# Reading an antibody interface, substitution by substitution

The target is an HTH luxR-type domain-containing protein from Ignavibacteriota.

Target sequence: MLKRITSLSFSLSKSIIKYFRRKKYGRISPQQELSDLEKKILEEISVGKSYHTIADELSITSDDVQKHIRIIYEKLQKKEK

Starting antibody Fv, numbered sequentially along each chain: VH: EVKLLESGPGLVQPSQTLSLTCTVSGFSLTDLGVSWVRQPPGKGLEWIAAIYLDGSTDYNSALKSRLSINRDTSKSQVFLKMNSLQTEDTAIYFCTRLLLLFQLDYWGPGTMVTVSS VL: DIQMTQSPPSLSASLGDKVTITCQASQDIDGFLAWYQQKPGKAPRQLIRYASFLALGTPSRFSGSGSGRDFSFSISNVASEDIASYYCLQVYDGMTFGAGTKLEIK

Structure prediction before any mutation:
């Protein structure tokens, strides 16, 4: 789990940057919409918090943070129609 | 304790190839990437290249044709090569740890490279 | 390629002053901009990421703001240890440093 997330780090970074660009121009499809929890996690990653810090703040495990990050990544990979 | 340390030849001649090594400790190259940044004497910072945790690479477009970045994860080393050196390539060369969203959090002390006849 | 125009190239301040440095991107980079401090003879240190968020260990007298193309970095209550050069870095598409600003204390 942790190794898979770290191995996607470059692709995840590019996808996050694309997400902010699409959001700014109103191009987020319903299938790409992030939940409130997912938006919170993405926001905290964007400011450089560690997964451990995010887990503590949300009262969940670091594994749970990584599972949510994978869900975020998968949503960000979905095509815009 | 995260550390990065650059090593290189110091003095090289124009047209030669620069070879630099970044030795890291306190993290694995399979977990986090490394980037190279240079600074000519008395001038600003210039990003050069990155190698990511999956081994993929990225280069400054102005320098790309002359650059190669590789790694040996078992030795915790990252290698930068730059062909066709010119005097303008004289700089301090830093390696730095590369986080998600391209953040550069830990830096080596840098190594001076002088390109002179 | 994204160009970063940083100004001023140098400035001189008295202890206790507030100083402000700006960076302008050649295109919209959202908030994907960081600020670095480099003290003389030392490696750079990240102070701010994502335009306004302090990196771990950054004193609160440092601040950043902006989004899109226009960004500001400020030091309130300038101290002697703030003698350094300051650089913005965009990370939206590739990585481009601003030209830097040298801060001197009178």
């Amino acid at each position: 789990m942790l190794k898979r997330i770290t191995s996607l780090s470059f692709s995840l970074s590019k996808s996050i940057i694309k997400y902010f660009r699409r959001k700014k121009y109103g191009r987020i499809s319903p299938q790409q919409e992030l939940s409130d929890l997912e938006k919170k996690i993405l926001e905290e990653i964007s400011v450089g918090k560690s997964y451990h810090t995010i887990a503590d703040e949300l009262s969940i495990t670091s594994d749970d943070v990584q599972k949510h990050i994978r869900i975020i990544y998968e949503k960000l990979q979905k095509k815009e129609k | 304790e995260v550390k990065l340390l650059e090593s290189g030849p110091g003095l090289v001649q124009p047209s030669q190839t620069l070879s630099l090594t970044c030795t890291v400790s306190g993290f694995s190259l399979t977990d986090l990437g490394v980037s190279w940044v240079r600074q000519p004497p008395g001038k600003g910072l210039e990003w050069i290249a990155a190698i990511y945790l999956d081994g993929s690479t990225d280069y400054n477009s102005a320098l790309k044709s002359r650059l190669s970045i590789n790694r040996d994860t078992s030795k915790s080393q990252v290698f930068l090569k730059m062909n066709s050196l010119q005097t303008e390539d004289t700089a301090i060369y830093f390696c730095t740890r590369l986080l998600l969203l391209f953040q550069l959090d830990y830096w080596g002390p840098g190594t001076m490279v002088t390109v002179s006849s | 390629d994204i160009q970063m125009t940083q100004s001023p190239p140098s400035l001189s301040a008295s202890l206790g002053d507030k100083v402000t440095i700006t960076c302008q991107a050649s295109q919209d980079i959202d908030g994907f901009l960081a600020w670095y401090q480099q003290k003389p003879g030392k490696a750079p240190r990240q102070l701010i990421r994502y335009a306004s968020f302090l990196a771990l260990g950054t004193p609160s007298r440092f601040s950043g703001s902006g989004s899109g193309r226009d960004f500001s970095f400020s030091i309130s209550n300038v101290a002697s240890e703030d003698i350094a050069s300051y650089y913005c870095l965009q990370v939206y598409d590739g990585m481009t440093f601003g030209a830097g600003t040298k801060l001197e204390i009178k």

The structures and binding effects described here may be plausible, but all are computed predictions rather than measurements.

## Step 1

VH L101D + VL D28E + VL F53M underperforms the starting design in silico, and the start remains the current lead. In the start, VH Leu101 of CDR-H3 rests against target Ser13, Ile16, Ile45 and Ser46, its backbone hydrogen-bonded to Ser13. VL Asp28 forms a salt bridge with target Lys24, and VL Phe53 covers target Val47. The variant cannot be placed reliably. Burying a charge among isoleucines is a likely cost, though the substitutions are not separated.

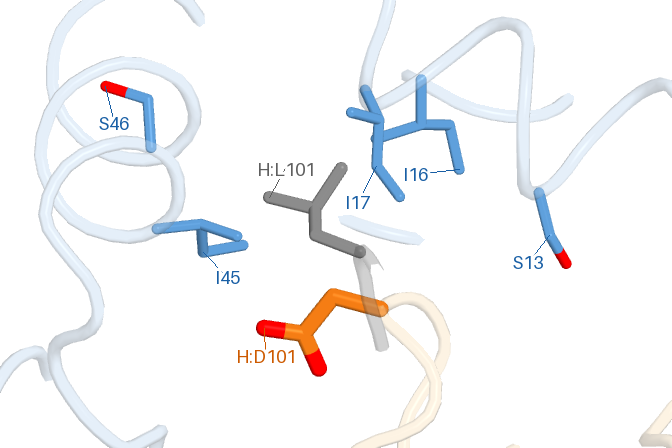
VH L101D is shown near target Ser13, Ile16 and Ile45, with the old side chain gray, the new one orange and target residues blue. The close-ups each come from a single predicted structure, whose polar contacts are dashed; the description keeps to bonds found in a majority of the models.

## Step 2

VH S56N + VL Y50H is more likely to bind, by the model, and becomes the current lead. In CDR-H2, VH Ser56 only grazes target Phe10, whereas the longer Asn settles against it. In CDR-L2, VL His50 keeps the tyrosine's contact with target Val47 and adds Ser46, a polar neighbor that may suit its ring. Either substitution could account for the gain.

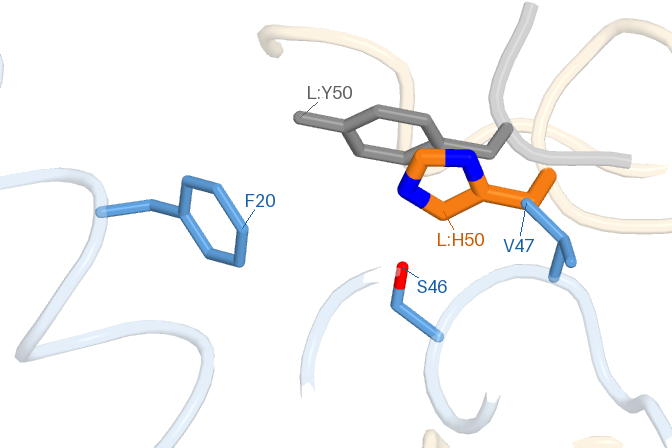
VL Y50H is shown with target Phe20, Ser46 and Val47.

## Step 3

With VH F102Y + VL Y92F, the design underperforms in silico, and both are dropped. VH Phe102 in CDR-H3 spans target Phe10, Ser13, Lys14 and Ile17, but Tyr retains only Ser13. In CDR-L3, VL Phe92 keeps a backbone hydrogen bond to target Arg21 while losing the tyrosine's side-chain bond to it and the contact with Ile17. Adding one hydroxyl and removing another may each disturb the fit.

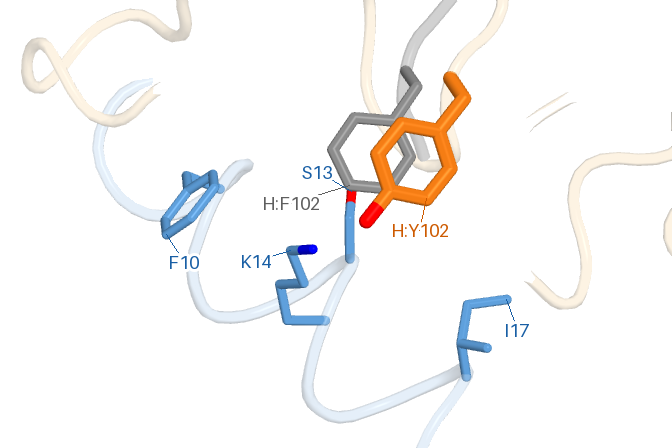
VH F102Y is shown with target Phe10, Ser13, Lys14 and Ile17.

## Step 4

VH L53P outperforms the current lead in silico by a wide margin and replaces it. Leu and Pro both lie against target Ser7, and VL Asp28 actually loses some packing with target Lys24, so contacts do not explain the gain. Proline restricts the backbone and may hold CDR-H2 in a favorable shape.

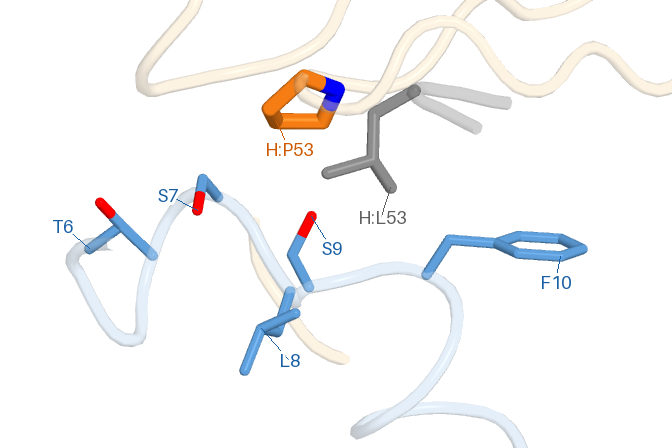
VH L53P is shown beside target residues Thr6 through Phe10.

## Step 5

VH F102N + VL Y92F is far less likely to bind, by the model, and is discarded. No dependable bound arrangement emerges. A small polar Asn probably cannot replace the VH Phe102 ring between target Phe10 and Ile17, and VL Phe92 lacks the hydroxyl that can bond to target Arg21. Y92F also appears in step 3, so neither loss can be assigned to VH position 102 alone.

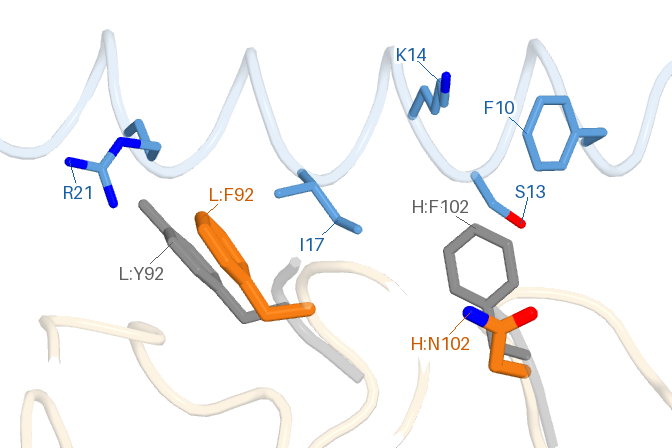
VL Y92F + VH F102N is shown with target Phe10, Ile17 and Arg21.

## Step 6

VH Y52K falls far below the current lead in silico and is not kept. VH Tyr52 in CDR-H2 sits against target Phe10; with Lys, the model finds no convincing complex. A flexible, charged chain is presumably a poor substitute for a flat ring at this aromatic surface.

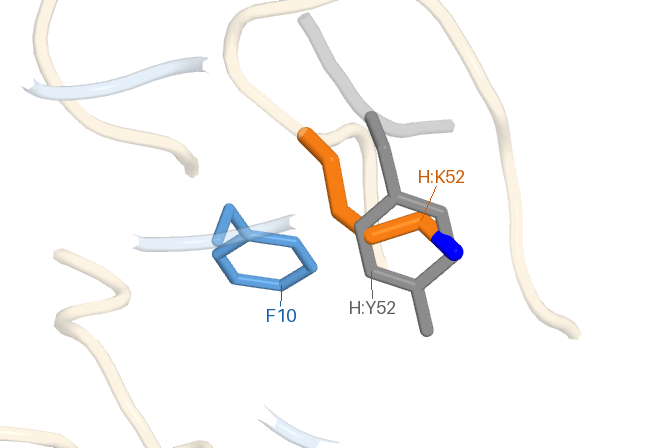
VH Y52K is shown with target Phe10.

## Step 7

By the model, VH L101R + VL R49L + VL F53L is much less likely to bind, so the current lead stands. The variant's placement is uncertain. It puts a bulky charge where VH Leu101 meets target Ile16, Ile17 and Ile45. It also removes the hydrogen bond from framework residue VL Arg49 to the target Gly48 backbone, and takes away the VL ring over target Val47. Any of these could hurt.

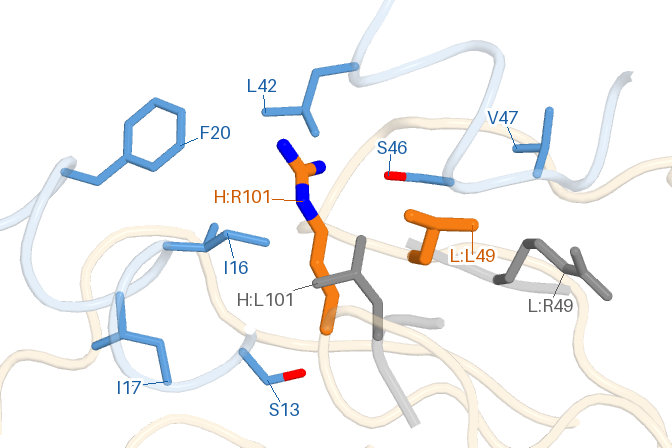
VH L101R + VL R49L is shown with target Ile16, Ile17, Ser46 and Val47.

## Step 8

VH Y52F + VH D58E + VL H50Y performs about the same in silico, leaving the current lead in place. VH Phe52 preserves the contact with target Phe10. VH Glu58 reaches farther than Asp, meeting Phe10 more fully and forming a salt bridge with target Lys14, while VH Asp31 gains a hydrogen bond to target Thr6. VL Tyr50 keeps target Val47 but gives up Ser46. Gains and losses may cancel, or each may matter little.

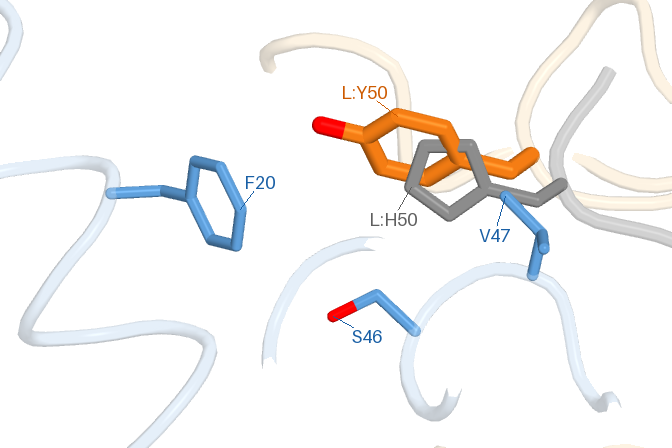
VL H50Y is shown with target Phe20, Ser46 and Val47.

## Step 9

VH L101F underperforms badly in silico and is rejected. The close fit of VH Leu101 against target Ser13, Ile16, Ile17, Ile45 and Ser46 gives way to a complex the model cannot settle. Phe is hydrophobic too, so this isolated substitution suggests that size and shape matter here as well.

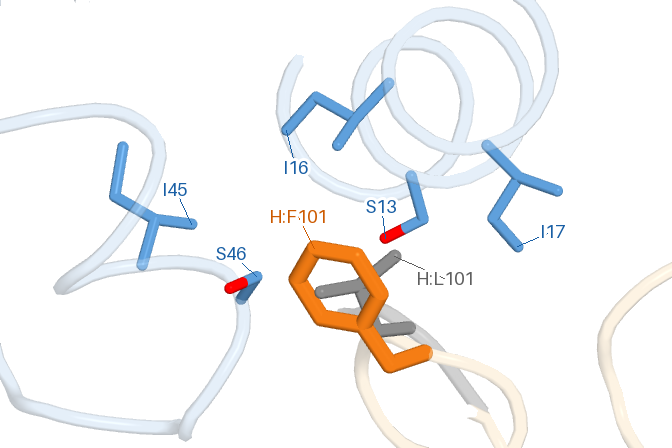
VH L101F is shown with target Ser13, Ile16, Ile17, Ile45 and Ser46.

## Step 10

VH Y52I makes the design far less likely to bind, by the model, and Tyr stays. Ile still touches target Phe10, VH Asp58 joins it there, and VL Asp28 gains a hydrogen bond to target Tyr25, so the contacts alone do not explain the drop. With Lys also disfavored and Phe tolerated in step 8, this position appears to need an aromatic ring.

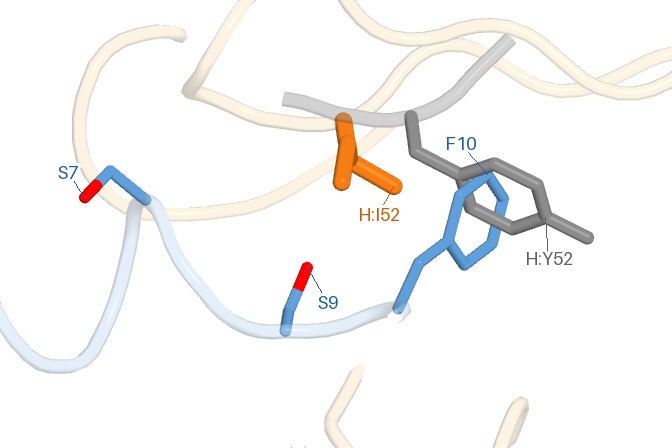
VH Y52I is shown with target Ser7, Ser9 and Phe10.

## Step 11

VH L32Y + VL D28W + VL A51S outperforms the current lead in silico, and all three are carried forward. In CDR-L1, VL Trp28 trades the salt bridge with target Lys24 for packing against Arg21 and Lys24, whose long side chains can lie along an indole ring. VH position 32 and VL position 51 make no lasting target contact before or after, though VH Asp31 gains a hydrogen bond to target Thr6. Trp is the most visible explanation, but indirect help from the others remains possible.

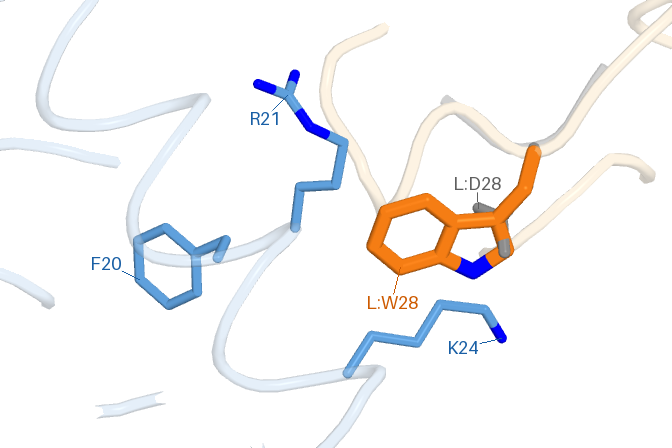
VL D28W is shown with target Phe20, Arg21 and Lys24.

## Step 12

VL F32Y sharply underperforms in silico and is set aside. VL Phe32 in CDR-L1 contacts target Ile17 and Phe20, while Tyr keeps only Ile17. Added packing between VL Arg49 and target Gly48 does not make up for it. The hydroxyl probably fits poorly against this nonpolar patch.

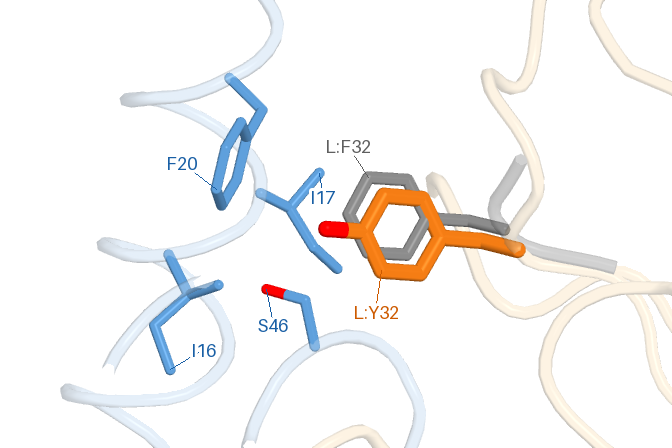
VL F32Y is shown with target Ile16, Ile17, Phe20 and Ser46.

## Step 13

VH D31N is about as likely to bind, by the model, and the current lead keeps Asp. In CDR-H1, VH Asp31 forms a salt bridge with target Arg4 and a hydrogen bond with Thr6. Asn hydrogen-bonds to both, suggesting that a short polar side chain suffices without the charge.

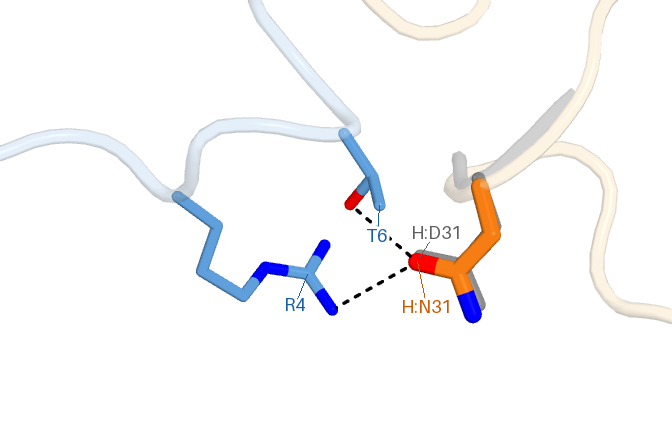
VH D31N is shown with target Arg4 and Thr6.

## Step 14

For VH D31F + VH L100N + VL H50Y, the model makes binding far less likely, and none is retained. No trustworthy complex is found. VH Phe31 cannot supply the side-chain bonds to target Arg4 and Thr6. Polar Asn replaces VH Leu100, which nestles in CDR-H3 against target Ser9, Leu12, Ser13 and Ile45. VL Tyr50 was tolerated in step 8, so suspicion falls mainly on the VH substitutions.

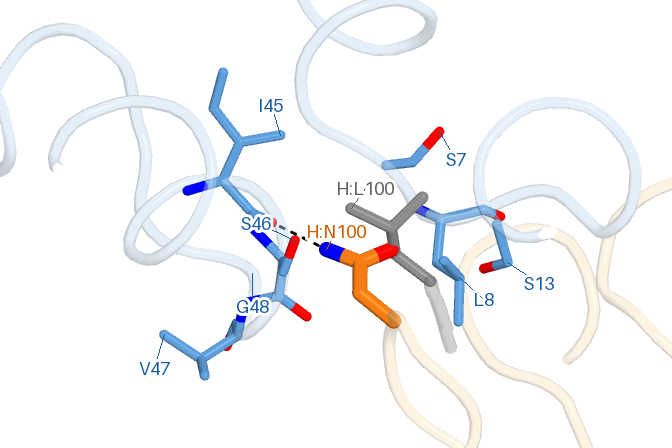
VH L100N is shown with target Leu8, Ser13 and Ile45.

## Step 15

VL W28Y + VL H50E underperforms the current lead heavily in silico and goes no further. The model cannot position this variant with confidence. VL Tyr28 offers target Arg21 and Lys24 a smaller ring, and VL Glu50 brings a negative charge to the site by target Ser46 and nonpolar Val47. Their separate costs are unknown.

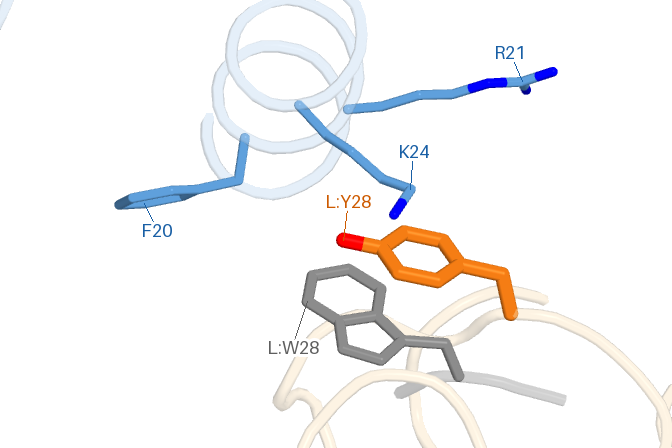
VL W28Y is shown with target Phe20, Arg21 and Lys24.

## Step 16

VH L100A + VH L101F + VL W28D is much less likely to bind, by the model, so the current lead is unchanged. VH Ala100 reaches only target Ser9, while VH Phe101 keeps the backbone bond to target Ser13 and touches Ile45 instead of Ile17. VL Asp28 regains the salt bridge with target Lys24 but loses Arg21.

The binder also shifts. VH Tyr52 and Asp58 engage target Lys14, and VH Pro53 meets Phe10, but VH Asp31, Asn56 and Phe102 lose interactions with target Thr6, Phe10 and Ser13, respectively. The new contacts apparently cannot offset the disrupted core.

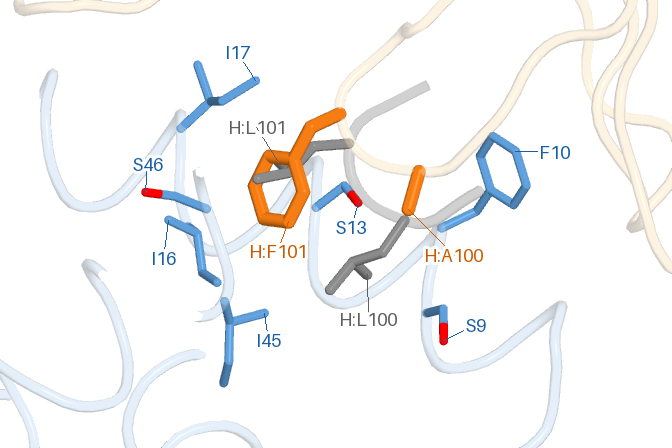
VH L101F + VH L100A is shown with target Ser9, Ser13, Ile16 and Ile45.

## Step 17

In silico, VH D31E + VH P53V + VH L100S underperforms by a large margin and is not adopted. VH Glu31 loses the bonds to target Arg4 and Thr6, and VH Val53 merely brushes target Ser7 through Ser9. VH Ser100 hydrogen-bonds to the target Leu8 backbone but abandons the leucine's contacts, including Leu12 and Ile45. New contacts from VH Tyr32, VL Trp28 and VL Tyr92 to target Ser7, Phe20 and Arg21, respectively, do not rescue it. Lost hydrophobic packing may be one of several causes.

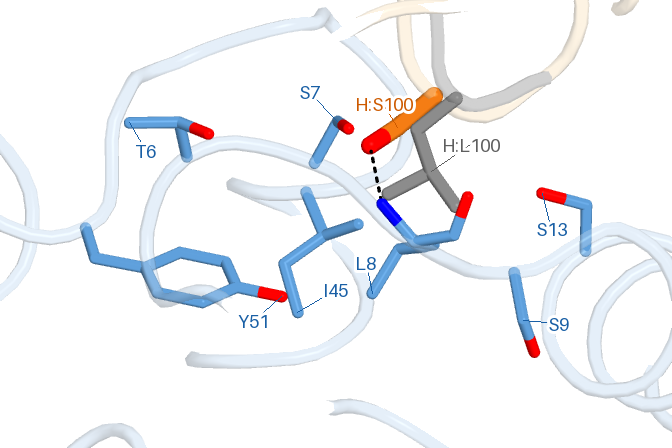
VH L100S is shown with target Leu8, Ser9, Ser13 and Ile45.

## What this target wants

The best design is the one from step 11, which far outperforms the start in silico and has a confidently predicted interface. It carries VH L32Y + L53P + S56N and VL D28W + Y50H + A51S.

Final design: VH: EVKLLESGPGLVQPSQTLSLTCTVSGFSLTDYGVSWVRQPPGKGLEWIAAIYPDGNTDYNSALKSRLSINRDTSKSQVFLKMNSLQTEDTAIYFCTRLLLLFQLDYWGPGTMVTVSS VL: DIQMTQSPPSLSASLGDKVTITCQASQWIDGFLAWYQQKPGKAPRQLIRHSSFLALGTPSRFSGSGSGRDFSFSISNVASEDIASYYCLQVYDGMTFGAGTKLEIK

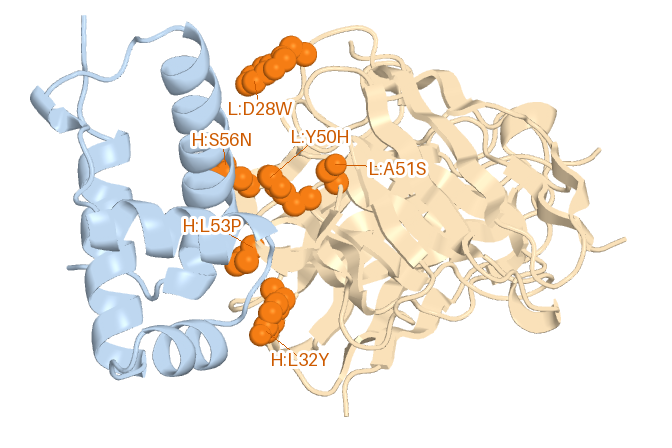
The final complex is shown with the target pale blue, the binder pale orange and side chains that differ from the start as orange spheres.

The predictions favor a hydrophobic CDR-H3 core: VH Leu100 against target Leu12 and Ile45, VH Leu101 against Ile16 and Ile17, and VH Phe102 between Phe10 and Ile17. The evidence is cleanest for Leu101, since the other two were changed only in combinations. They also favor an aromatic ring at VH 52 facing target Phe10, proline at VH 53, and phenylalanine at VL 32 against target Ile17 and Phe20.

Around that core, they favor Asp or Asn at VH 31 for target Arg4 and Thr6. With less certainty, they support VH Asn56 by target Phe10, VL Trp28 along target Arg21 and Lys24, VL His50 by target Ser46 and Val47, and retaining VL Arg49, Phe53 and Tyr92.

They argue against charged or polar replacements in the core, Phe at VH 101, Lys or Ile at VH 52, and an added hydroxyl at VL 32. Extra hydrogen bonds or salt bridges at the edge do not appear to repay a poorer hydrophobic fit.